Shaping an antibody to a Dabb family protein

How does a binder grip a surface where charged and greasy side chains sit side by side? This site, on a Dabb family protein from an Actinomycetota bacterium, spreads acids, bases and nonpolar patches across helices and loops. Covering a nonpolar patch frees water, but covering a charge is costly unless it finds a partner.

The target sequence is: MIHHVVLFSWKSPMSAEDVAAVGRALDGMVAGMPYVRSYHHGIDAGLKESGNADYGIVATFDNADDWRKYDTDEVHNKVRAEVIAPIVGARTVIQFSS

The starting binder, an antibody Fv, is: VH: QVQLVQSGGEVKKPGASVKVSCKASGYDLTLRNYSWVRQAPGQGLEWMGWIRASSGETNYEQKFQGRVTMTTDTSTGTAYMELRSLTSDDTAVYYCARRVIELPEDGTLYFTHVWGQGTTVTVSS VL: DIQLTQSPDSLAVSLGERATINCKSSQSLLDDWLNLHLLAWYQQKPGQPPKLLIYWASTRESGVPDRFSGSGSGTDFTLTISSLQAEDVAVYYCQQSVDTPYTFGGGTKVDIK

This is the structural model for those sequences.
């Protein structure tokens, strides 16, 4: 099983409406992806005072080939390029097996 | 089907200001960034800046900083661009444009890039 | 600022023949994170706003005829109209969205010979 984790920090403060729009775009994208085993995302829960990212994505795939379908998907690339990238200041990404 | 409808053409004297409106209609999921682009007669397209409607954050091209103010009214879905201290070099058609992401009831995401019809501003003495 | 230089300034092509428009950038338009070249092509007919044809250097916007294609990488990009039609008479602009200001090329006017 492949775990795909992405953490974002915004380049400037985001309104609740902006953050909700990110979430809706991700939900719409994933709805067309039956090969995604699980997909969760959201704002930082505020459990630490500082140092955390602003937004996270945690997704799982049965194998690397299914992750590659996700990574190369046209809708995914549109959401990443047109919704996420314009507002992201920093990102960190990892894919690990379990 | 987001449409952008701009205010009508205006004639101004040098030193005056102009405020162009851009009303968005229709349904979308977008972050509501509006770009403003102008085009002088017989000339190419010139990017002026953008505004993120939800936050009011702006980014202006340097030649317009200090003369331009972009604002939005989210209750009416309207973006505004005000250009002050006009000269004859500001005679142009002014366009608003934005990215649109739609999620219709069929569940398919649609991505489009929508332009307003343009607003002609003429600056003459 | 990123400068975009289009060539030629104007072009006359017979109906049904190929039109080729070039756009050269002062720096790479590759976004490393997205692994995409952030270059767009617009068509503008007289009295109309611009219309998006191509984005990410080579991806056609929905509803754009397949005779329009984009290619190129790094700093050098091309818009090709494989078989020019009467309705393709327009001015064509490239635009980059790598870094603000999101500059346009100077435009290329395409006419029928």
């Amino acid at each position: 099983m492949i775990h795909h984790v992405v953490l974002f920090s915004w380049k400037s403060p985001m309104s609740a409406e902006d953050v909700a729009a990110v979430g809706r775009a991700l939900d719409g994208m994933v709805a067309g992806m039956p090969y995604v085993r699980s997909y969760h995302h959201g704002i930082d829960a505020g459990l630490k005072e500082s140092g955390n990212a602003d937004y996270g994505i945690v997704a799982t795939f049965d194998n690397a080939d299914d992750w590659r379908k996700y990574d190369t998907d046209e809708v995914h690339n549109k959401v990443r390029a047109e919704v996420i990238a314009p507002i992201v200041g920093a990102r960190t990404v990892i894919q690990f097996s379990s | 089907q987001v449409q952008l409808v701009q205010s009508g053409g205006e004639v101004k004297k040098p030193g005056a200001s102009v405020k162009v409106s851009c009303k968005a209609s229709g349904y979308d999921l977008t972050l509501r960034n509006y770009s403003w682009v102008r085009q002088a007669p017989g000339q190419g397209l010139e990017w002026m800046g953008w505004i993120r409607a939800s936050s009011g954050e702006t980014n202006y091209e340097q030649k317009f900083q200090g003369r331009v103010t972009m604002t939005t009214d989210t209750s009416t879905g309207t973006a505004y661009m005000e250009l002050r201290s006009l000269t004859s070099d500001d005679t142009a058609v002014y366009y608003c444009a934005r990215r649109v992401i739609e999620l219709p009831e069929d569940g398919t995401l649609y991505f489009t890039h929508v332009w307003g019809q343009g607003t002609t501003v003429t600056v003459s003495s | 600022d990123i400068q975009l230089t289009q060539s030629p300034d104007s072009l006359a092509v017979s109906l049904g023949e190929r039109a080729t428009i070039n756009c050269k950038s002062s720096q790479s338009l590759l976004d490393d994170w997205l692994n995409l070249h952030l270059l767009a092509w617009y068509q503008q007919k007289p009295g109309q706003p611009p219309k998006l044809l191509i984005y990410w250097a080579s991806t056609r916007e929905s509803g754009v005829p397949d005779r329009f294609s984009g290619s190129g990488s790094g700093t050098d990009f091309t818009l090709t109209i494989s078989s020019l039609q009467a309705e393709d008479v327009a001015v064509y602009y490239c635009q980059q969205s790598v870094d603000t200001p999101y500059t346009f090329g100077g435009g290329t006017k395409v006419d029928i010979k």

Every structure and outcome here is a computer prediction, and none is measured. H: and L: mark the binder's heavy and light chains, and residues without a prefix are the target's. Numbering runs sequentially along each chain, not by an antibody scheme. Each trial alters the running best, initially the starting design.

Do H:threonine 30 to glycine and H:serine 54 to tyrosine favour binding or disfavour it? They favour it greatly, the prediction says, and both are kept. In CDR-H1, H:Gly30 grazes Ala21 as threonine did. In CDR-H2, H:Tyr54 stays against Glu17 but gives up serine's hydrogen bond to Asp18. Meanwhile H:Leu31 gains Val83 and Pro86, so better nonpolar burial may be the benefit, though neither swap can claim it alone.

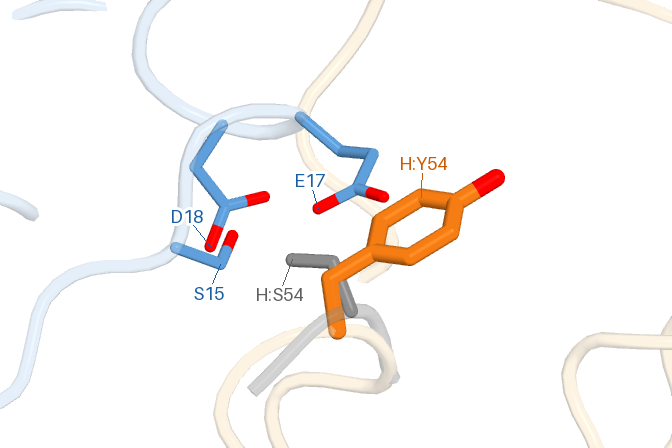
H:serine 54 to tyrosine beside Ser15, Glu17 and Asp18, with the old side chain gray, the new one orange and target residues blue, as in every close-up. Throughout, dashed lines are the polar contacts of just the one model drawn; the text follows the consensus of the predictions, so the two can differ.

With H:tyrosine 54 to serine and H:arginine 99 to isoleucine, does the binder hold the target better or worse than the running best? Far worse, by prediction. The swaps remove the ring at Glu17 and a CDR-H3 salt bridge to Glu82. The variant has no reliable bound arrangement, so contacts cannot tell us which loss matters.

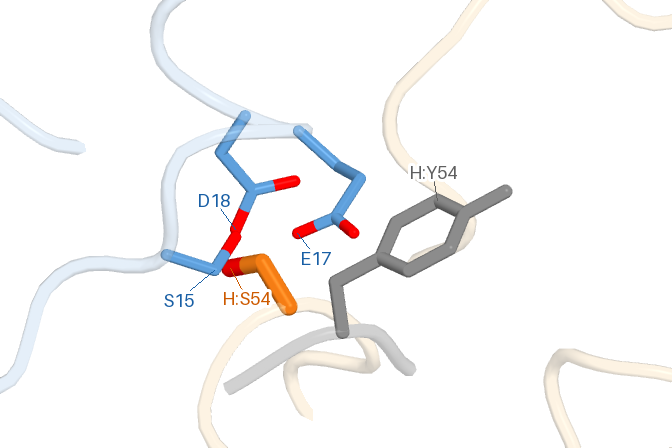
H:tyrosine 54 to serine near Ser15, Glu17 and Asp18, with the variant laid onto the earlier pose.

True or false: H:asparagine 33 to isoleucine with H:threonine 108 to glutamine would favour binding? True in the model, and both are carried forward. Neither old residue had a steady contact. Now H:Ile33 brushes Pro86, and the longer H:Gln108 reaches Val75 from CDR-H3. H:Arg52 also gains a salt bridge to Asp18 and a hydrogen bond to the Pro13 backbone, so some benefit may be indirect.

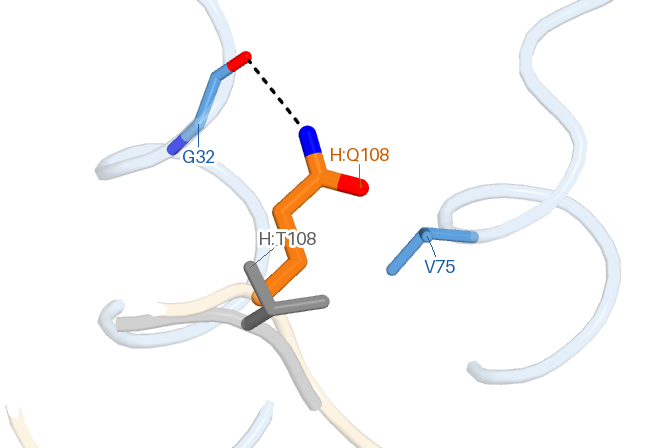
H:threonine 108 to glutamine, with Gly32 and Val75.

Does the variant with H:aspartate 28 to glutamate and H:glycine 30 to proline gain or lose affinity? It loses a great deal of predicted affinity. H:Glu28 drops aspartate's faint touch on Arg24, while H:Pro30 settles against Glu17 and Ala21. H:Leu29 loses Arg24 and H:Leu31 loses Val83, suggesting that rigid proline may redirect CDR-H1.

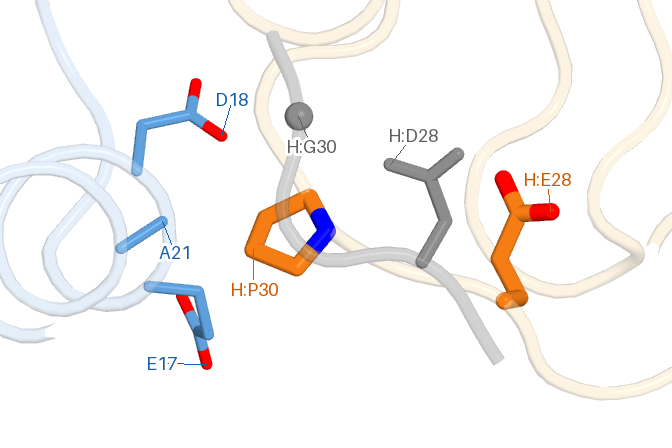
H:glycine 30 to proline and H:aspartate 28 to glutamate near Glu17, Asp18 and Ala21, with the old binder laid onto the new pose.

What do H:leucine 31 to arginine and H:phenylalanine 111 to tyrosine do to binding? They are predicted to impair it severely, and no trustworthy complex emerges. H:Leu31 lay against Asp18, Val83, Pro86 and Ile87, and H:Phe111 against Lys78, Val79 and Glu82. A charge or hydroxyl may be hard to bury there, but that is inferred from the old contacts alone.

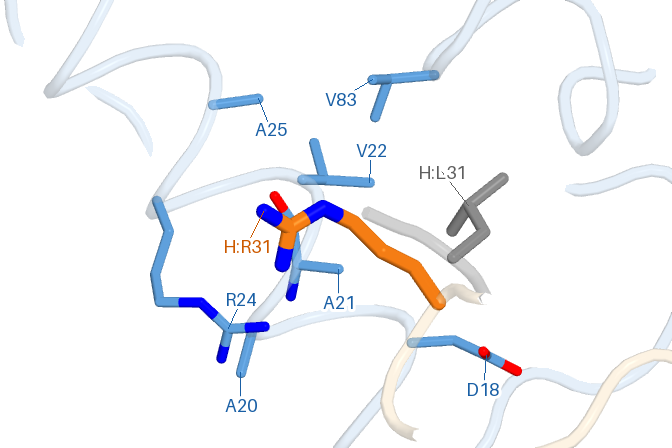
H:leucine 31 to arginine near Asp18, Ala21 and Val83, with the variant laid onto the earlier pose.

Do H:glutamate 57 to threonine and H:phenylalanine 111 to glutamine leave binding intact? No, modelled binding falls sharply. In CDR-H2, H:Thr57 loses the hydrogen bond to Ser12 and only skims Ser12 and Pro13. H:Gln111 retains Glu82 but releases Lys78 and Val79. A nonpolar ring probably covers valine and lysine's carbon chain better than an amide can.

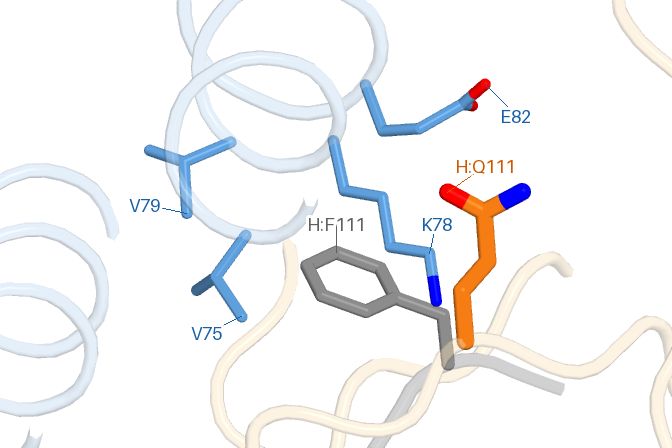
H:phenylalanine 111 to glutamine, with Val75, Lys78, Val79 and Glu82.

Do H:arginine 52 to phenylalanine, H:tyrosine 54 to serine, H:serine 55 to glycine and L:valine 98 to tyrosine favour binding or disfavour it? They disfavour it in the prediction. H:Phe52 touches Met14, Asp18 and Ile87 but lacks arginine's salt bridge and hydrogen bonds. H:Ser54 leaves Glu17 and hydrogen bonds to Ser15 and Asp18, apparently too little compensation. H:Gly55 loses serine's faint contacts, and position 98 in CDR-L3 has no steady contact either way.

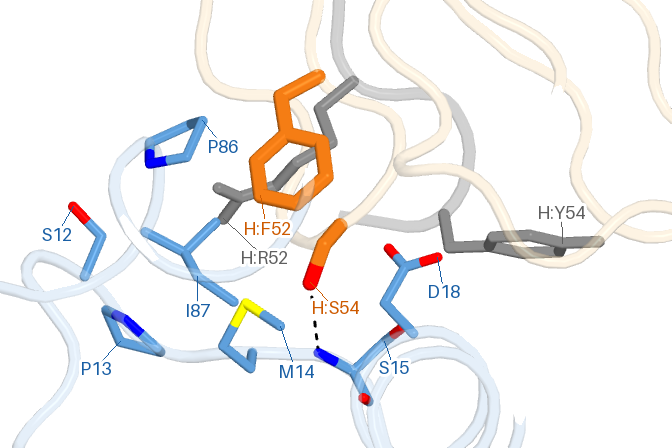
H:arginine 52 to phenylalanine and H:tyrosine 54 to serine, with Pro13, Met14, Ser15, Asp18 and Ile87.

Is binding stronger or weaker after H:glutamine 108 to tyrosine and L:leucine 34 to isoleucine? Weaker, as computed. H:Tyr108 loses Val75. In CDR-L1, L:Ile34 holds Arg80 and Ala81 but not Ala85, and neighbouring L:Trp33 loses its backbone hydrogen bond to Arg80. Isoleucine branches nearer the backbone than leucine, which may disturb this loop.

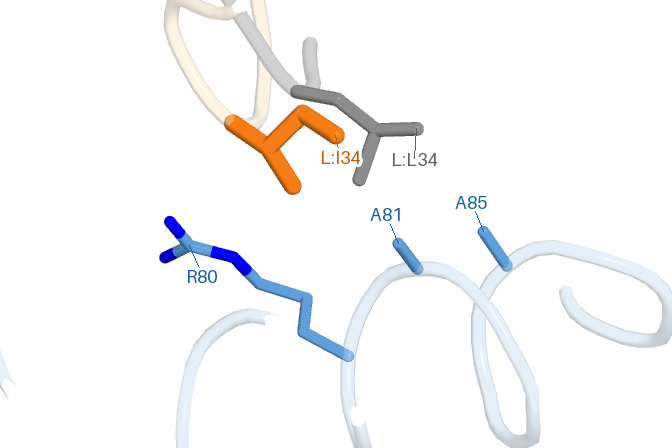
L:leucine 34 to isoleucine, with Arg80, Ala81 and Ala85.

True or false: H:arginine 99 to isoleucine with L:tryptophan 33 to tyrosine would favour binding? True, the prediction improves, and both join the running best. H:Ile99 still rests on Glu82, without the salt bridge. L:Tyr33 keeps Arg80, Ala85 and Arg91 but lets go of Ile84 and Val88, while L:Tyr55 gains a hydrogen bond to Glu74. These contacts do not fully explain the gain, but the salt bridge looks dispensable, shifting suspicion in the second trial toward H:Ser54.

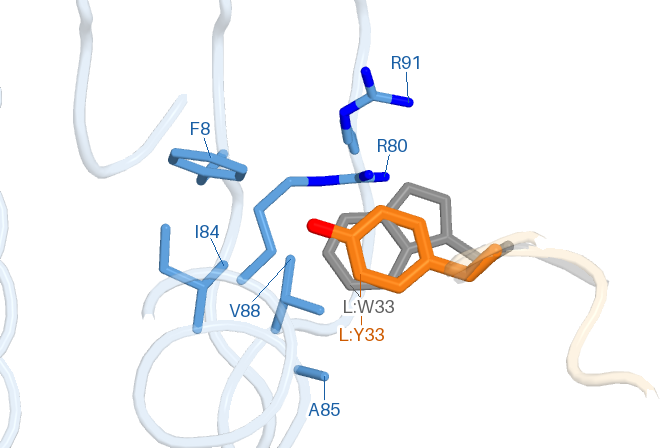
L:tryptophan 33 to tyrosine, with Phe8, Arg80, Ile84, Ala85, Val88 and Arg91.

Is affinity gained or lost with H:glycine 30 to arginine and H:leucine 31 to phenylalanine? Predicted affinity drops steeply. H:Arg30 forms salt bridges with Glu17 and Asp18, but H:Arg52 loses its own to Asp18. H:Phe31 trades Pro86 and Ile87 for Ala21 and Val22. The larger side chains seem to displace good contacts as they make new ones.

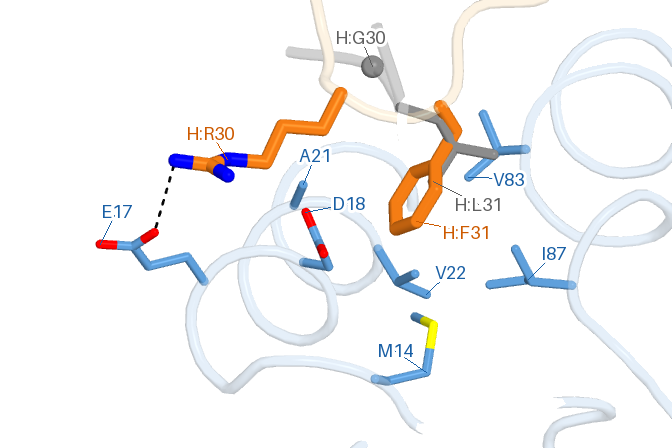
H:leucine 31 to phenylalanine and H:glycine 30 to arginine, with Glu17, Asp18, Ala21, Val22, Val83 and Ile87.

How do H:serine 55 to arginine and H:leucine 109 to phenylalanine affect binding? They greatly weaken it in the model. Where serine made only glancing contact, H:Arg55 lies along Pro13, Met14 and Ser15 and hydrogen bonds to the Pro13 backbone. H:Phe109 keeps Ala25 and Gly28 but exchanges Met29 and Val75 for Val79. Leucine's shape may fit better between these helices.

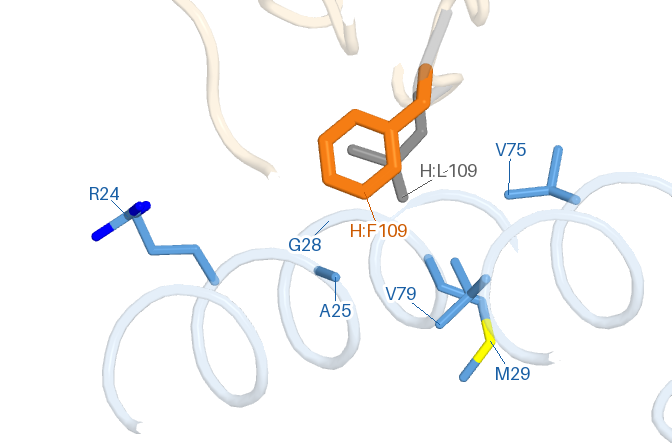
H:leucine 109 to phenylalanine, with Ala25, Gly28, Met29, Val75 and Val79.

Does binding stay intact after H:arginine 52 to histidine and H:tyrosine 54 to proline? No, it is predicted to suffer badly. H:His52 hydrogen bonds to Asp18 but loses the salt bridge and Ile87, probably because it is shorter and mostly neutral. H:Pro54 touches Asp18 as well as Glu17, though it may constrain CDR-H2.

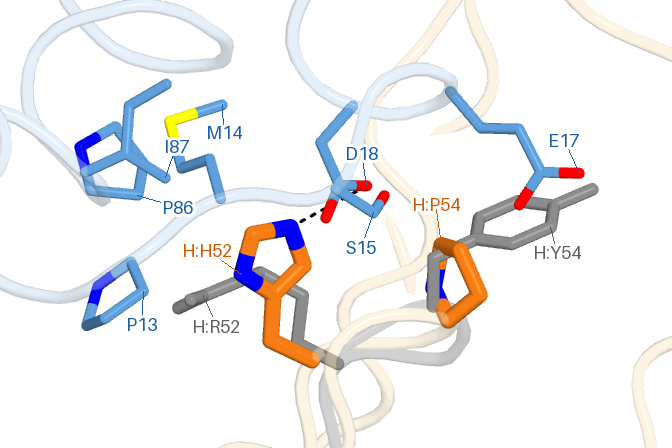
H:arginine 52 to histidine and H:tyrosine 54 to proline, with Glu17, Asp18 and Ile87.

Do H:tyrosine 27 to glutamate and L:leucine 34 to tyrosine favour binding or disfavour it? They strongly disfavour it, as modelled. H:Tyr27 hydrogen bonded to Arg24, and although glutamate carries the complementary charge, it finds no steady contact, perhaps for lack of reach. L:Tyr34 trades Ala81 for Ala85, and L:Tyr33 stops resting on Arg80.

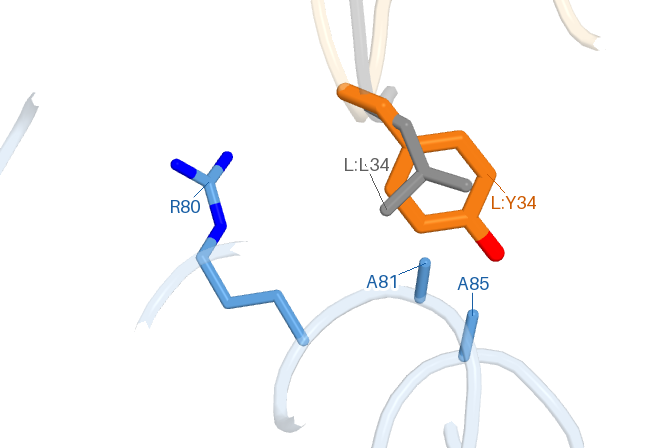
L:leucine 34 to tyrosine, with Arg80, Ala81 and Ala85.

After H:arginine 52 to tyrosine and H:leucine 109 to aspartate, does the binder grip the target more or less firmly than the running best? Far less firmly, the prediction says, with no dependable placement on the target. One swap removes Asp18's positive partner, and the other puts a charge where leucine met Ala25, Gly28, Met29 and Val75. Either could plausibly be responsible.

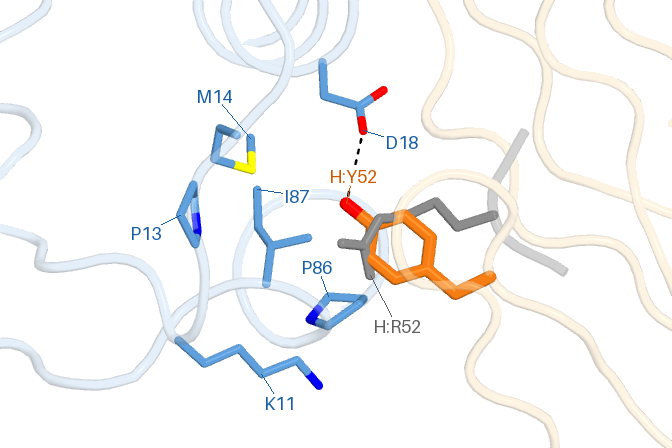
H:arginine 52 to tyrosine, with Lys11, Pro13, Asp18 and Ile87.

True or false: H:arginine 52 to glutamate with H:tyrosine 54 to histidine would favour binding? False; predicted binding is far weaker. H:Glu52 abandons Asp18 and Ile87 for a salt bridge with Lys11. H:His54 leaves Glu17 for Met14, Asp18 and Ile87. The new charge pair apparently cannot replace the old arrangement.

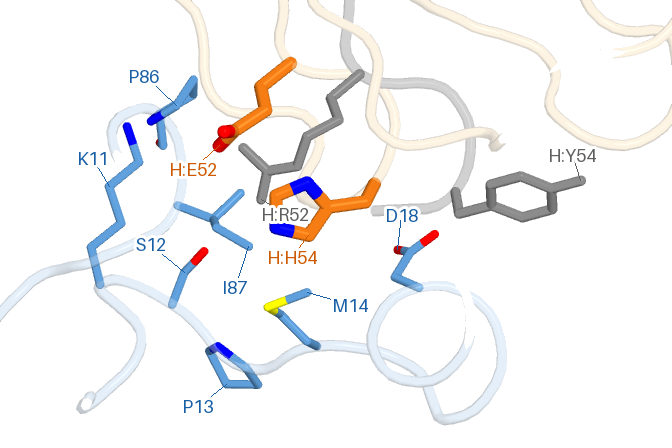
H:arginine 52 to glutamate and H:tyrosine 54 to histidine, with Lys11, Met14, Asp18 and Ile87.

Does the variant with H:histidine 113 to leucine, L:tyrosine 33 to tryptophan, L:histidine 37 to asparagine and L:threonine 59 to lysine gain or lose affinity? It gains predicted affinity, and all four swaps are kept. The larger L:Trp33 recovers Ile84, a plausible but unisolated contribution. H:Leu113 and L:Asn37 have no steady contact, like the histidines before them, and L:Lys59 loses threonine's slight touch on Glu74. H:Leu29 loses its backbone hydrogen bond to Arg24, so that bond seems expendable.

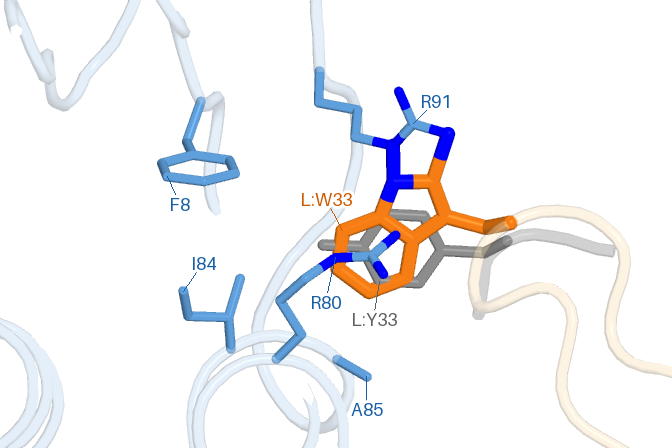
L:tyrosine 33 to tryptophan, with Phe8, Arg80, Ile84, Ala85 and Arg91.

What do H:arginine 32 to isoleucine, H:serine 55 to glycine, H:leucine 109 to isoleucine and H:phenylalanine 111 to glycine do to binding? They impair it heavily in the model. H:Ile32 removes a positive charge near Arg24, which ought to help. But H:Gly55 loses Pro13, H:Ile109 loses Met29, and H:Gly111 offers only a backbone hydrogen bond to Lys78 where a ring once lay. Lost packing probably outweighs the relief.

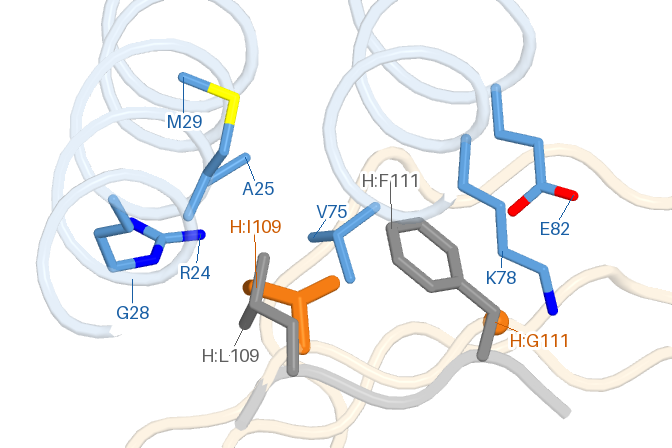
H:leucine 109 to isoleucine and H:phenylalanine 111 to glycine, with Met29, Val75, Lys78 and Glu82.

The best design overall comes from the sixteenth trial and is predicted to bind far better than the start, with a confidently modelled interface. It carries H:Gly30, H:Ile33, H:Tyr54, H:Ile99, H:Gln108, H:Leu113, L:Asn37 and L:Lys59, with L:Trp33 restored.

Its sequences are: VH: QVQLVQSGGEVKKPGASVKVSCKASGYDLGLRIYSWVRQAPGQGLEWMGWIRAYSGETNYEQKFQGRVTMTTDTSTGTAYMELRSLTSDDTAVYYCARIVIELPEDGQLYFTLVWGQGTTVTVSS VL: DIQLTQSPDSLAVSLGERATINCKSSQSLLDDWLNLNLLAWYQQKPGQPPKLLIYWASKRESGVPDRFSGSGSGTDFTLTISSLQAEDVAVYYCQQSVDTPYTFGGGTKVDIK

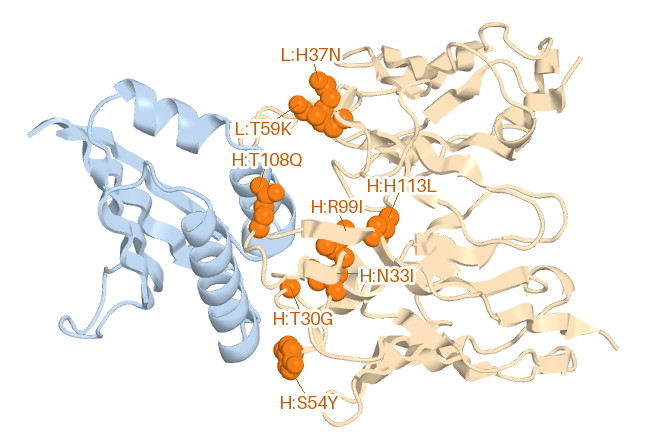
The whole final complex, with the target pale blue, the binder pale orange and side chains that differ from the start as orange spheres.

So what does this target want? Since the swaps come in groups, each preference is an inference. The predictions favour well-fitted nonpolar side chains: H:Leu31 against Val83 and Pro86, H:Leu109 among Ala25, Gly28, Met29 and Val75, and H:Phe111 across Lys78, Val79 and Glu82. On the light chain, they favour an aromatic residue at L:33 against Arg80, Ala85 and Arg91, with L:Leu34 beside it. L:Tyr55 and L:Trp56, never varied, flank Lys78.

At the polar edge, the predictions favour long, positive H:Arg52 pairing with Asp18, H:Tyr54 against Glu17, and H:Tyr27 hydrogen bonding to Arg24. They also favour glycine at H:30 and glutamine at H:108, and accept isoleucine at H:99 beside Glu82.

They argue against proline at H:30 or H:54, against replacing H:Arg52, and against putting charge, polar groups or a different shape at H:31, H:109 or H:111. Nor do they reward a new salt bridge that comes at the cost of contacts already in place.